Design review of a minibinder against ribosomal protein bL21

The target was bL21, a protein of the large ribosomal subunit, from the Terrabacteria group.

Target sequence: MAYAIIETGGKQLRVEPGRFYDVERLPIEPEGTIDLEQVLLVQTDSQVHVGQPYVSGAVVSGTVMEHRRGPKVIVYKMRPKKKTRRKKGHRQELTRIMINEIRLNGESLGG

Starting binder sequence (82 residues): GASEEDLAELEDLLERMEGVLEGVDPRDRRRLMRALRRRVRRHAGSARFRRQFRSLVEQFEEADEEQRQRFPAILYSILDLQ

Predicted starting complex, target first:
Amino acid sequence: MAYAIIETGGKQLRVEPGRFYDVERLPIEPEGTIDLEQVLLVQTDSQVHVGQPYVSGAVVSGTVMEHRRGPKVIVYKMRPKKKTRRKKGHRQELTRIMINEIRLNGESLGG
Amino acid sequence: GASEEDLAELEDLLERMEGVLEGVDPRDRRRLMRALRRRVRRHAGSARFRRQFRSLVEQFEEADEEQRQRFPAILYSILDLQ
């Protein structure tokens, strides 16, 4: 029931224990653990903790499952004088993490 | 269920949240408040929701100016809007 909103790669992501998420590539090998401390908000059953800017004492722990590339995105560049479409592929570098636990001041809130 | 007193508190909390968002871009404020009113109406009967919403509003009221600039992004995430 608890969730957190974390900041990673310049983006906000709502996470729950026991779920996996794709985030911007992290320099951590598969099976490696990570503690995410840029926690913007933690919601528990009874309370919401809003960071200023980060919730003091909040840590979201996870395990790197794999590194992967996102879906191929085709970017077309129009060349008006030649009336042709130029195909350019792009795939974002991602890391899939399993969220193990949300902790606040050393207390586990789920996981 | 929500009692008449619970519903009155929720209306008060919605007004307070709108006040917290006065400095936010009007387009964002209108979208966020519309979604928030829908969420409150949907979950008004949940005591858990009422406690969580009260806590959220109180925390937002205590935030400094720097953190207030993050509120639209935080609320969009809470409300699952983008």

The site lay across several target strands and their adjoining loops. The strands presented the nonpolar side chains of Ile5, Leu13, Leu40, Leu41, Val48 and Val50, alongside polar residues such as Glu7, Gln12 and Gln43. One loop ran from Thr44 through Asp45 to Ser46, and another from Gly51 to Tyr54.

The starting binder met this surface with two helices. Helix 3 lay along the target segment from Gln43 to Val50, while helix 4 reached from the second loop toward the target's N-terminal strands. Each mutant carried one substitution in the binder and was compared with the current lead, meaning the best design up to that point. All structures and binding effects described here were computed, and none has been checked by experiment.

Mutant 1. The takeaway for R48K was that predicted binding held steady. Binder Arg48, in helix 3, rested against target Asp45 and formed a salt bridge with it. Lysine kept both interactions, as might be expected of another long, positively charged side chain. The starting design remained the current lead.

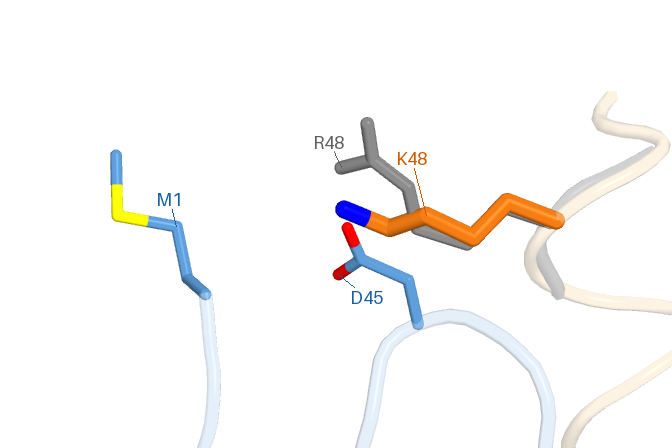
R48K is shown near target Met1 and Asp45, with the old side chain in gray, the new one in orange and target residues in blue. Here and below, any dashes link polar atoms that lie close in one sampled model; the text goes by what most predictions agree on, which may be fewer bonds.

Mutant 2. With S55A in place, the binder was predicted to underperform the current lead. Binder Ser55, in helix 3, had touched target Gln47 and Val48 and hydrogen-bonded to the Val48 backbone. Alanine lacks the hydroxyl, so losing that bond was a plausible cause, although the mutant could not be placed on the target reliably enough to tell. Serine was kept.

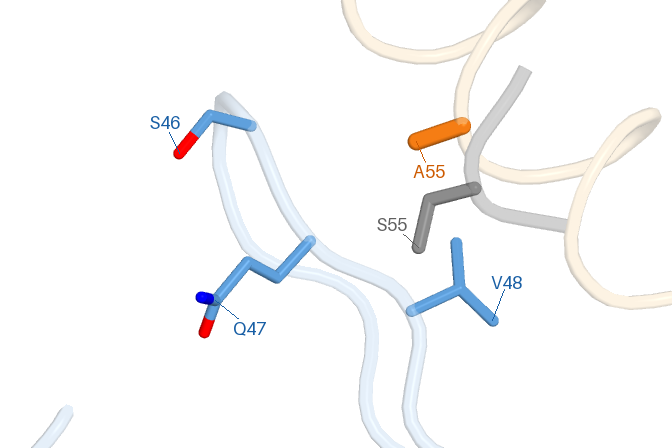
S55A is shown with target Ser46, Gln47 and Val48.

Mutant 3. The binder was given S77L, and the predicted outcome for binding was an improvement. Binder Ser77, in helix 4, had contacted only target Ile5, whereas leucine also reached target Gln12 and Leu13. The larger, nonpolar side chain probably covered a partly hydrophobic patch that serine had left open. S77L was carried forward into the current lead.

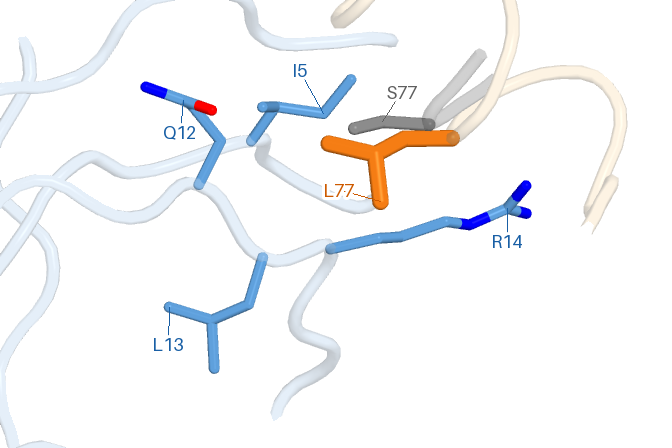
S77L is shown with target Ile5, Gln12, Leu13 and Arg14.

Mutant 4. Taken on its own, F60G appeared to strongly disfavor binding in the model. Binder Phe60, in helix 3, had leaned on target Val50, and the glycine mutant gave no dependable bound arrangement. Glycine removes the whole hydrophobic side chain and also tends to loosen a helix, so either effect could have contributed. The substitution was dropped.

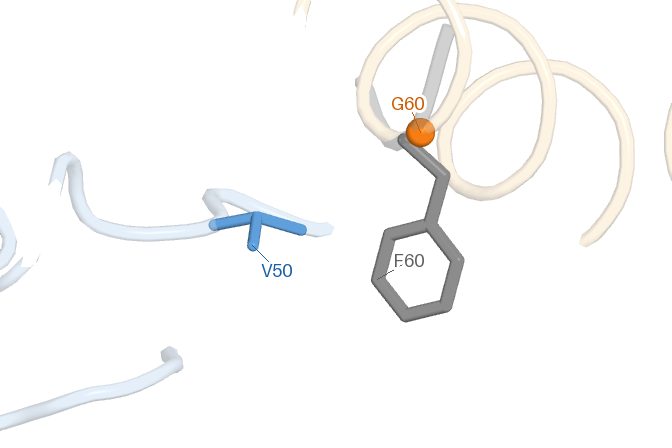
F60G is shown beside target Val50.

Mutant 5. In terms of predicted binding, R48Q left the binder on par with the current lead. Glutamine still lay against target Asp45 but, being neutral, could not keep the salt bridge made by binder Arg48. This suggested that the charge pair added little, as is often true where water competes for the charged groups. Arginine stayed.

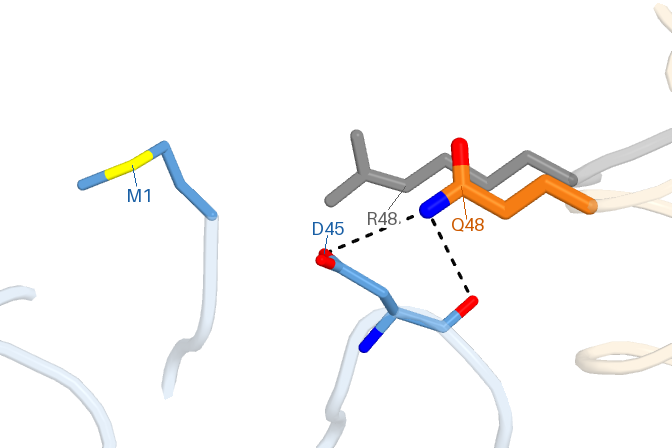
R48Q is shown with target Met1 and Asp45.

Mutant 6. For Q67N, the takeaway was that predicted binding improved. Binder Gln67, in helix 4, had hydrogen-bonded to the backbone of target Gly51 and lain against target Gly51, Gln52 and Pro53. Asparagine, shorter by one methylene, retained only the contact with target Gln52 in this model. A shorter amide may have sat more comfortably beside the loop, but the reduced contacts did not themselves explain the gain. Q67N joined S77L in the current lead.

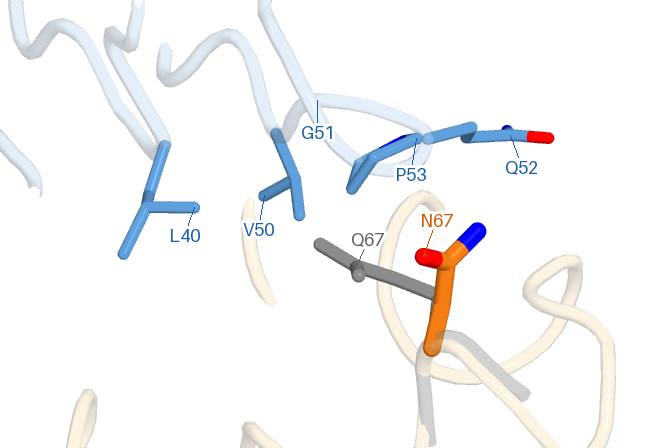
Q67N is shown with target Leu40, Val50, Gly51, Gln52 and Pro53.

Mutant 7. With Q52D in place, the binder outperformed the current lead in predicted binding. The binder's own Gln52, in helix 3, had touched target Gln43 and Asp45 and hydrogen-bonded to the backbone of Thr44 and Asp45. Aspartate instead formed a hydrogen bond with target Gln43, and its neighbors took over the loop: binder Arg48 bonded to the backbone of target Thr44 and Asp45, and binder Arg51 to that of Asp45. Meanwhile, binder Ser55 lost its contacts with target Gln47 and Val48, hydrogen bond included. The benefit therefore seemed to come from a local rearrangement in which the Ser55 contacts were no longer needed. Q52D was carried forward.

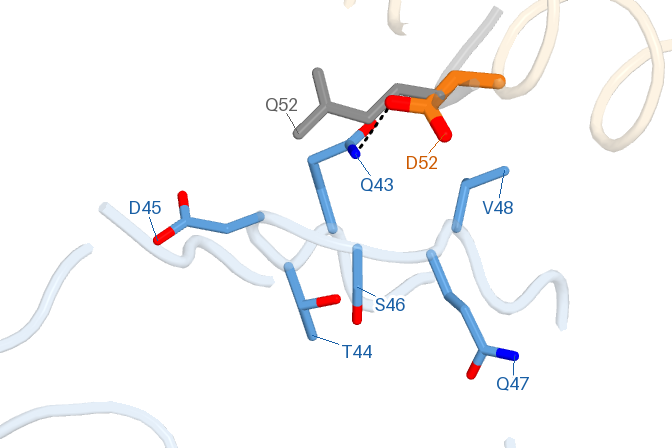
Q52D is shown with the target segment from Gln43 to Val48.

Mutant 8. The substitution R48Y was made, and the computed outcome for binding was essentially no change. Binder Arg48 had held target Asp45 through a salt bridge and bonded to the backbone of target Thr44 and Asp45, while tyrosine made no lasting contact with the target. Even the arginine's newly acquired hydrogen bonds thus looked dispensable, which argued against crediting them alone for the previous gain. The current lead was unchanged.

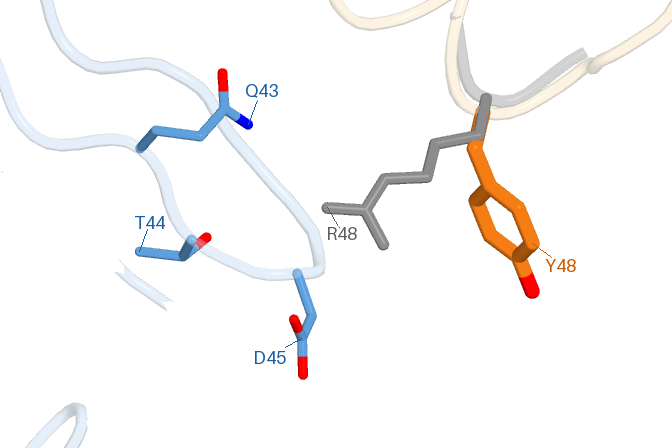
R48Y is shown with target Gln43, Thr44 and Asp45.

Mutant 9. By itself, Q59N appeared to weaken modeled binding greatly. In the current lead, binder Gln59 of helix 3 hydrogen-bonded to the backbone of target Val48 and Val50 and rested on Val50. Asparagine still touched Val50, and its main chain bonded to target Gln52, but both bonds to the strand were gone. Binder Asp52 gained contacts with target Gln47 and Val48, while binder Arg48 lost its salt bridge and binder Arg51 let go of target Asp45 and Ser46. The likely problem was reach, since the same amide on a shorter arm no longer paired with the strand backbone. Glutamine was retained.

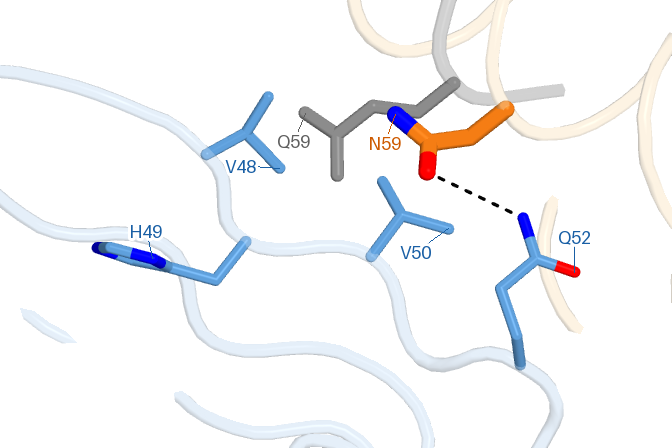
Q59N is shown with target Val48, His49, Val50 and Gln52.

Mutant 10. In terms of binding the target, F60D was predicted to make the binder far inferior to the current lead. The nonpolar ring of binder Phe60 had met target Val50, and no trustworthy complex emerged with aspartate in its place. Burying a carboxylate beside valine would strip it of water without offering a polar partner. Together with the glycine result, this pointed to a need for a hydrophobic side chain here. The mutant was set aside.

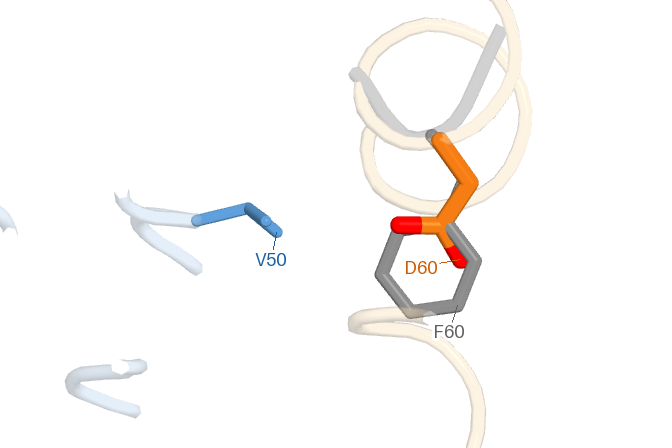
F60D is shown beside target Val50, with the mutant laid onto the earlier design's pose.

Mutant 11. The takeaway for A63S was that computed binding stayed about level. Binder Ala63, in a loop, only grazed target Gln52. Serine formed a hydrogen bond with that residue, but binder Asn67 lost its own contact with it. The two changes may have offset each other, and the substitution was not adopted.

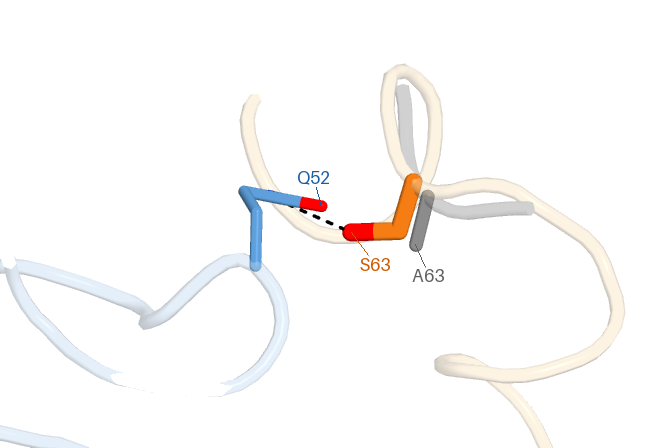
A63S is shown beside target Gln52.

Mutant 12. Carrying E62N, the binder roughly matched the current lead in predicted binding. Binder Glu62, in helix 3, had made only glancing contact with target Gln52, and asparagine made none that persisted. With so little interaction to lose, the negative charge seemed unimportant to the interface. Glutamate stayed.

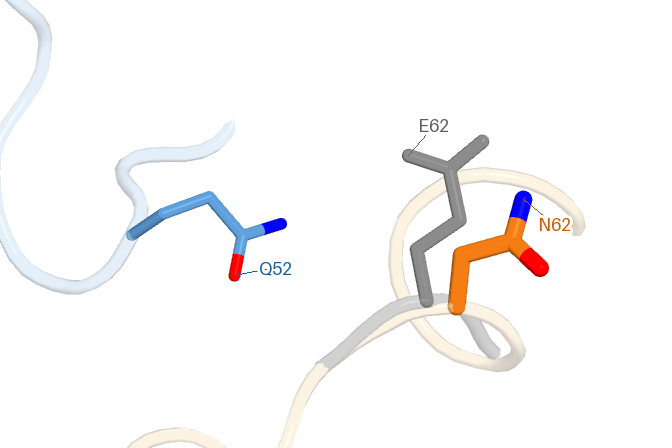
E62N is shown beside target Gln52.

Mutant 13. The binder received L56S, and the predicted outcome for binding was a steep decline. Binder Leu56, in helix 3, had sat against target Val48, which the small, polar serine scarcely reached. Binder Arg48 also lost its bond to the backbone of target Thr44, although the tolerance of position 48 made that an unlikely cause. The loss of hydrophobic packing between leucine and valine was the more convincing explanation. Leucine was kept.

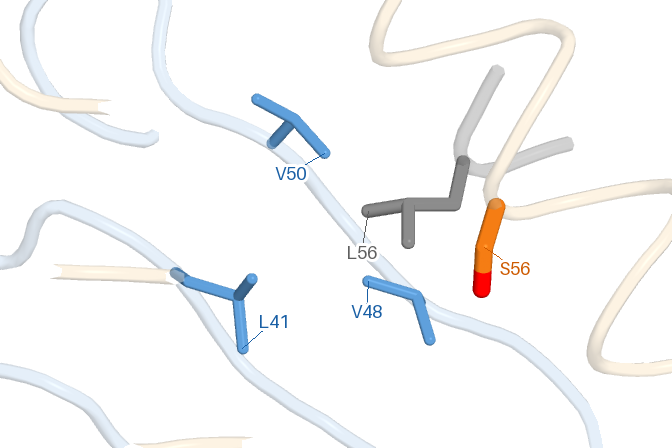
L56S is shown with target Leu41, Val48 and Val50.

Mutant 14. Taken on its own, F60M appeared to favor binding in the model. Methionine only brushed target Val50, where binder Phe60 had made firmer contact, but binder Phe71 of helix 4 now settled against that valine. Binder Arg70 lost a contact with target Leu40. A flexible side chain may have preserved the hydrophobic character that glycine and aspartate lacked while making room for Phe71, in which case the benefit was indirect. F60M became part of the current lead.

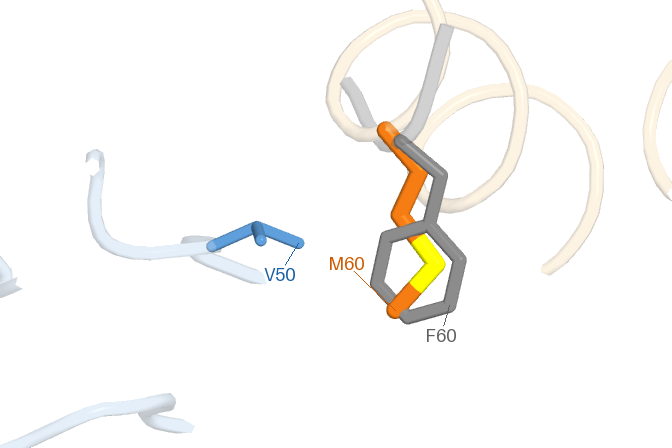
F60M is shown beside target Val50.

Mutant 15. As far as predicted binding went, Q59Y made the binder far inferior to the current lead. Binder Gln59 had bonded to the backbone of target Val48 and Val50, lain against Val50, and bonded through its own main chain to target Gln52. The tyrosine mutant had no reliable placement, so its contacts could not be read. A bulky ring cannot reproduce the paired donor and acceptor of an amide, and together with Q59N this suggested that both the length and the chemistry of glutamine mattered. The substitution was discarded.

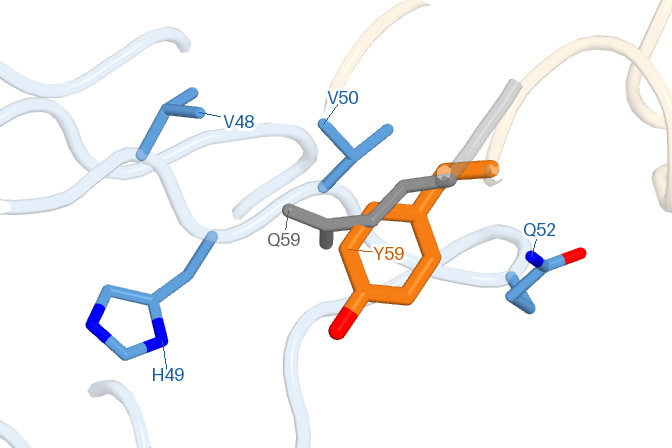
Q59Y is shown with target Val48, His49, Val50 and Gln52.

Mutant 16. For R48P, the takeaway was that predicted binding held about steady. Binder Arg48 had engaged target Asp45 through packing, a salt bridge and a backbone hydrogen bond, and proline kept no stable contact with the target. Proline often disturbs helices, so its tolerance reinforced the inference that this position contributed little. The current lead kept arginine.

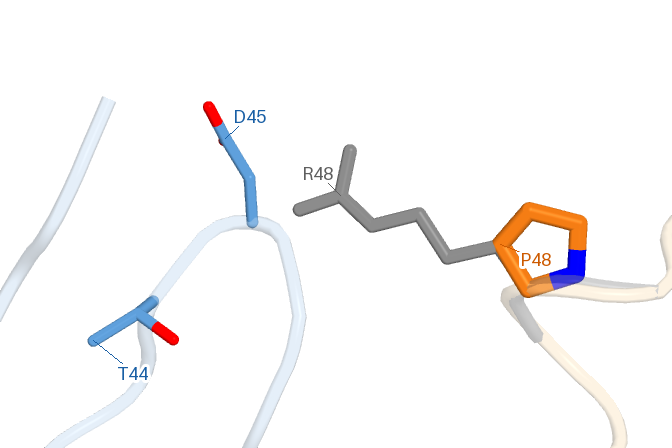
R48P is shown with target Thr44 and Asp45.

Mutant 17. With L77F in place, the binder was predicted to underperform the current lead by a wide margin. Phenylalanine touched the same target residues as binder Leu77, namely Ile5, Gln12 and Leu13, so the local contacts did not account for the drop. Farther away, binder Met60 gained contact with target Val50, while binder Leu56 came off target Val48. The larger, rigid ring may have shifted how the helices sat, at the expense of the packing implicated by L56S. Leucine was retained.

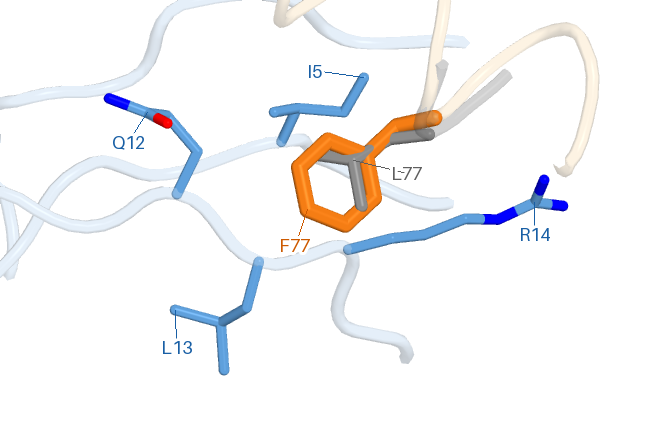
L77F is shown with target Ile5, Gln12, Leu13 and Arg14.

The best design overall was mutant 14, which combined Q52D, F60M, Q67N and S77L. It was predicted to bind far better than the starting design, and its interface was modeled with confidence.

Final binder sequence: GASEEDLAELEDLLERMEGVLEGVDPRDRRRLMRALRRRVRRHAGSARFRRDFRSLVEQMEEADEENRQRFPAILYLILDLQ

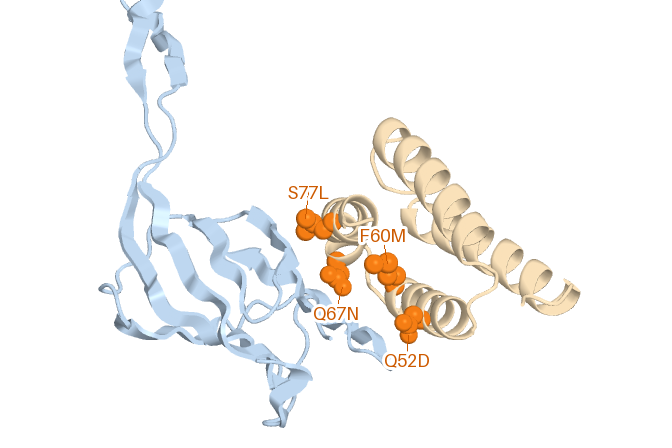
The final complex is shown with the target in pale blue, the binder in pale orange and the side chains that differ from the start as orange spheres.

Taken together, the predictions favored a binder that covered the target's nonpolar strand residues and hydrogen-bonded to the neighboring backbone. Binder positions 56, 59, 60 and 77 appeared to carry the interface. Position 59 was best served by glutamine, whose amide reached the backbone of target Val48 and Val50. Position 56 favored leucine against target Val48, and position 60 a sizeable hydrophobic residue, with methionine ahead of phenylalanine, perhaps because it let binder Phe71 reach target Val50. At position 77, leucine suited the patch of target Ile5, Gln12 and Leu13 better than either serine or phenylalanine.

Around that core, the predictions favored short polar side chains at binder positions 52 and 67. In the final model, binder Asp52 bonded to target Gln43, while binder Asn67 bonded to target Gln52 and the Gly51 backbone and touched Pro53, a fuller set of contacts than it had first shown. Helix 4 also placed binder Arg70 in a salt bridge with target Glu7, and binder Ala73, Ile74 and Ile78 against target Gln12, Leu40 and Leu41, respectively. These four positions and Phe71 were never varied, so their importance remained open.

Binder position 48 accepted every replacement tried without a clear gain, as did positions 62 and 63 in one test each. The changes to avoid, according to the predictions, were a shorter amide or an aromatic ring at 59, a small polar residue at 56, glycine or a negative charge at 60, and aromatic bulk at 77. Removing the hydroxyl of binder Ser55 was also unfavorable, though it was tested only while that residue still bonded to the target strand.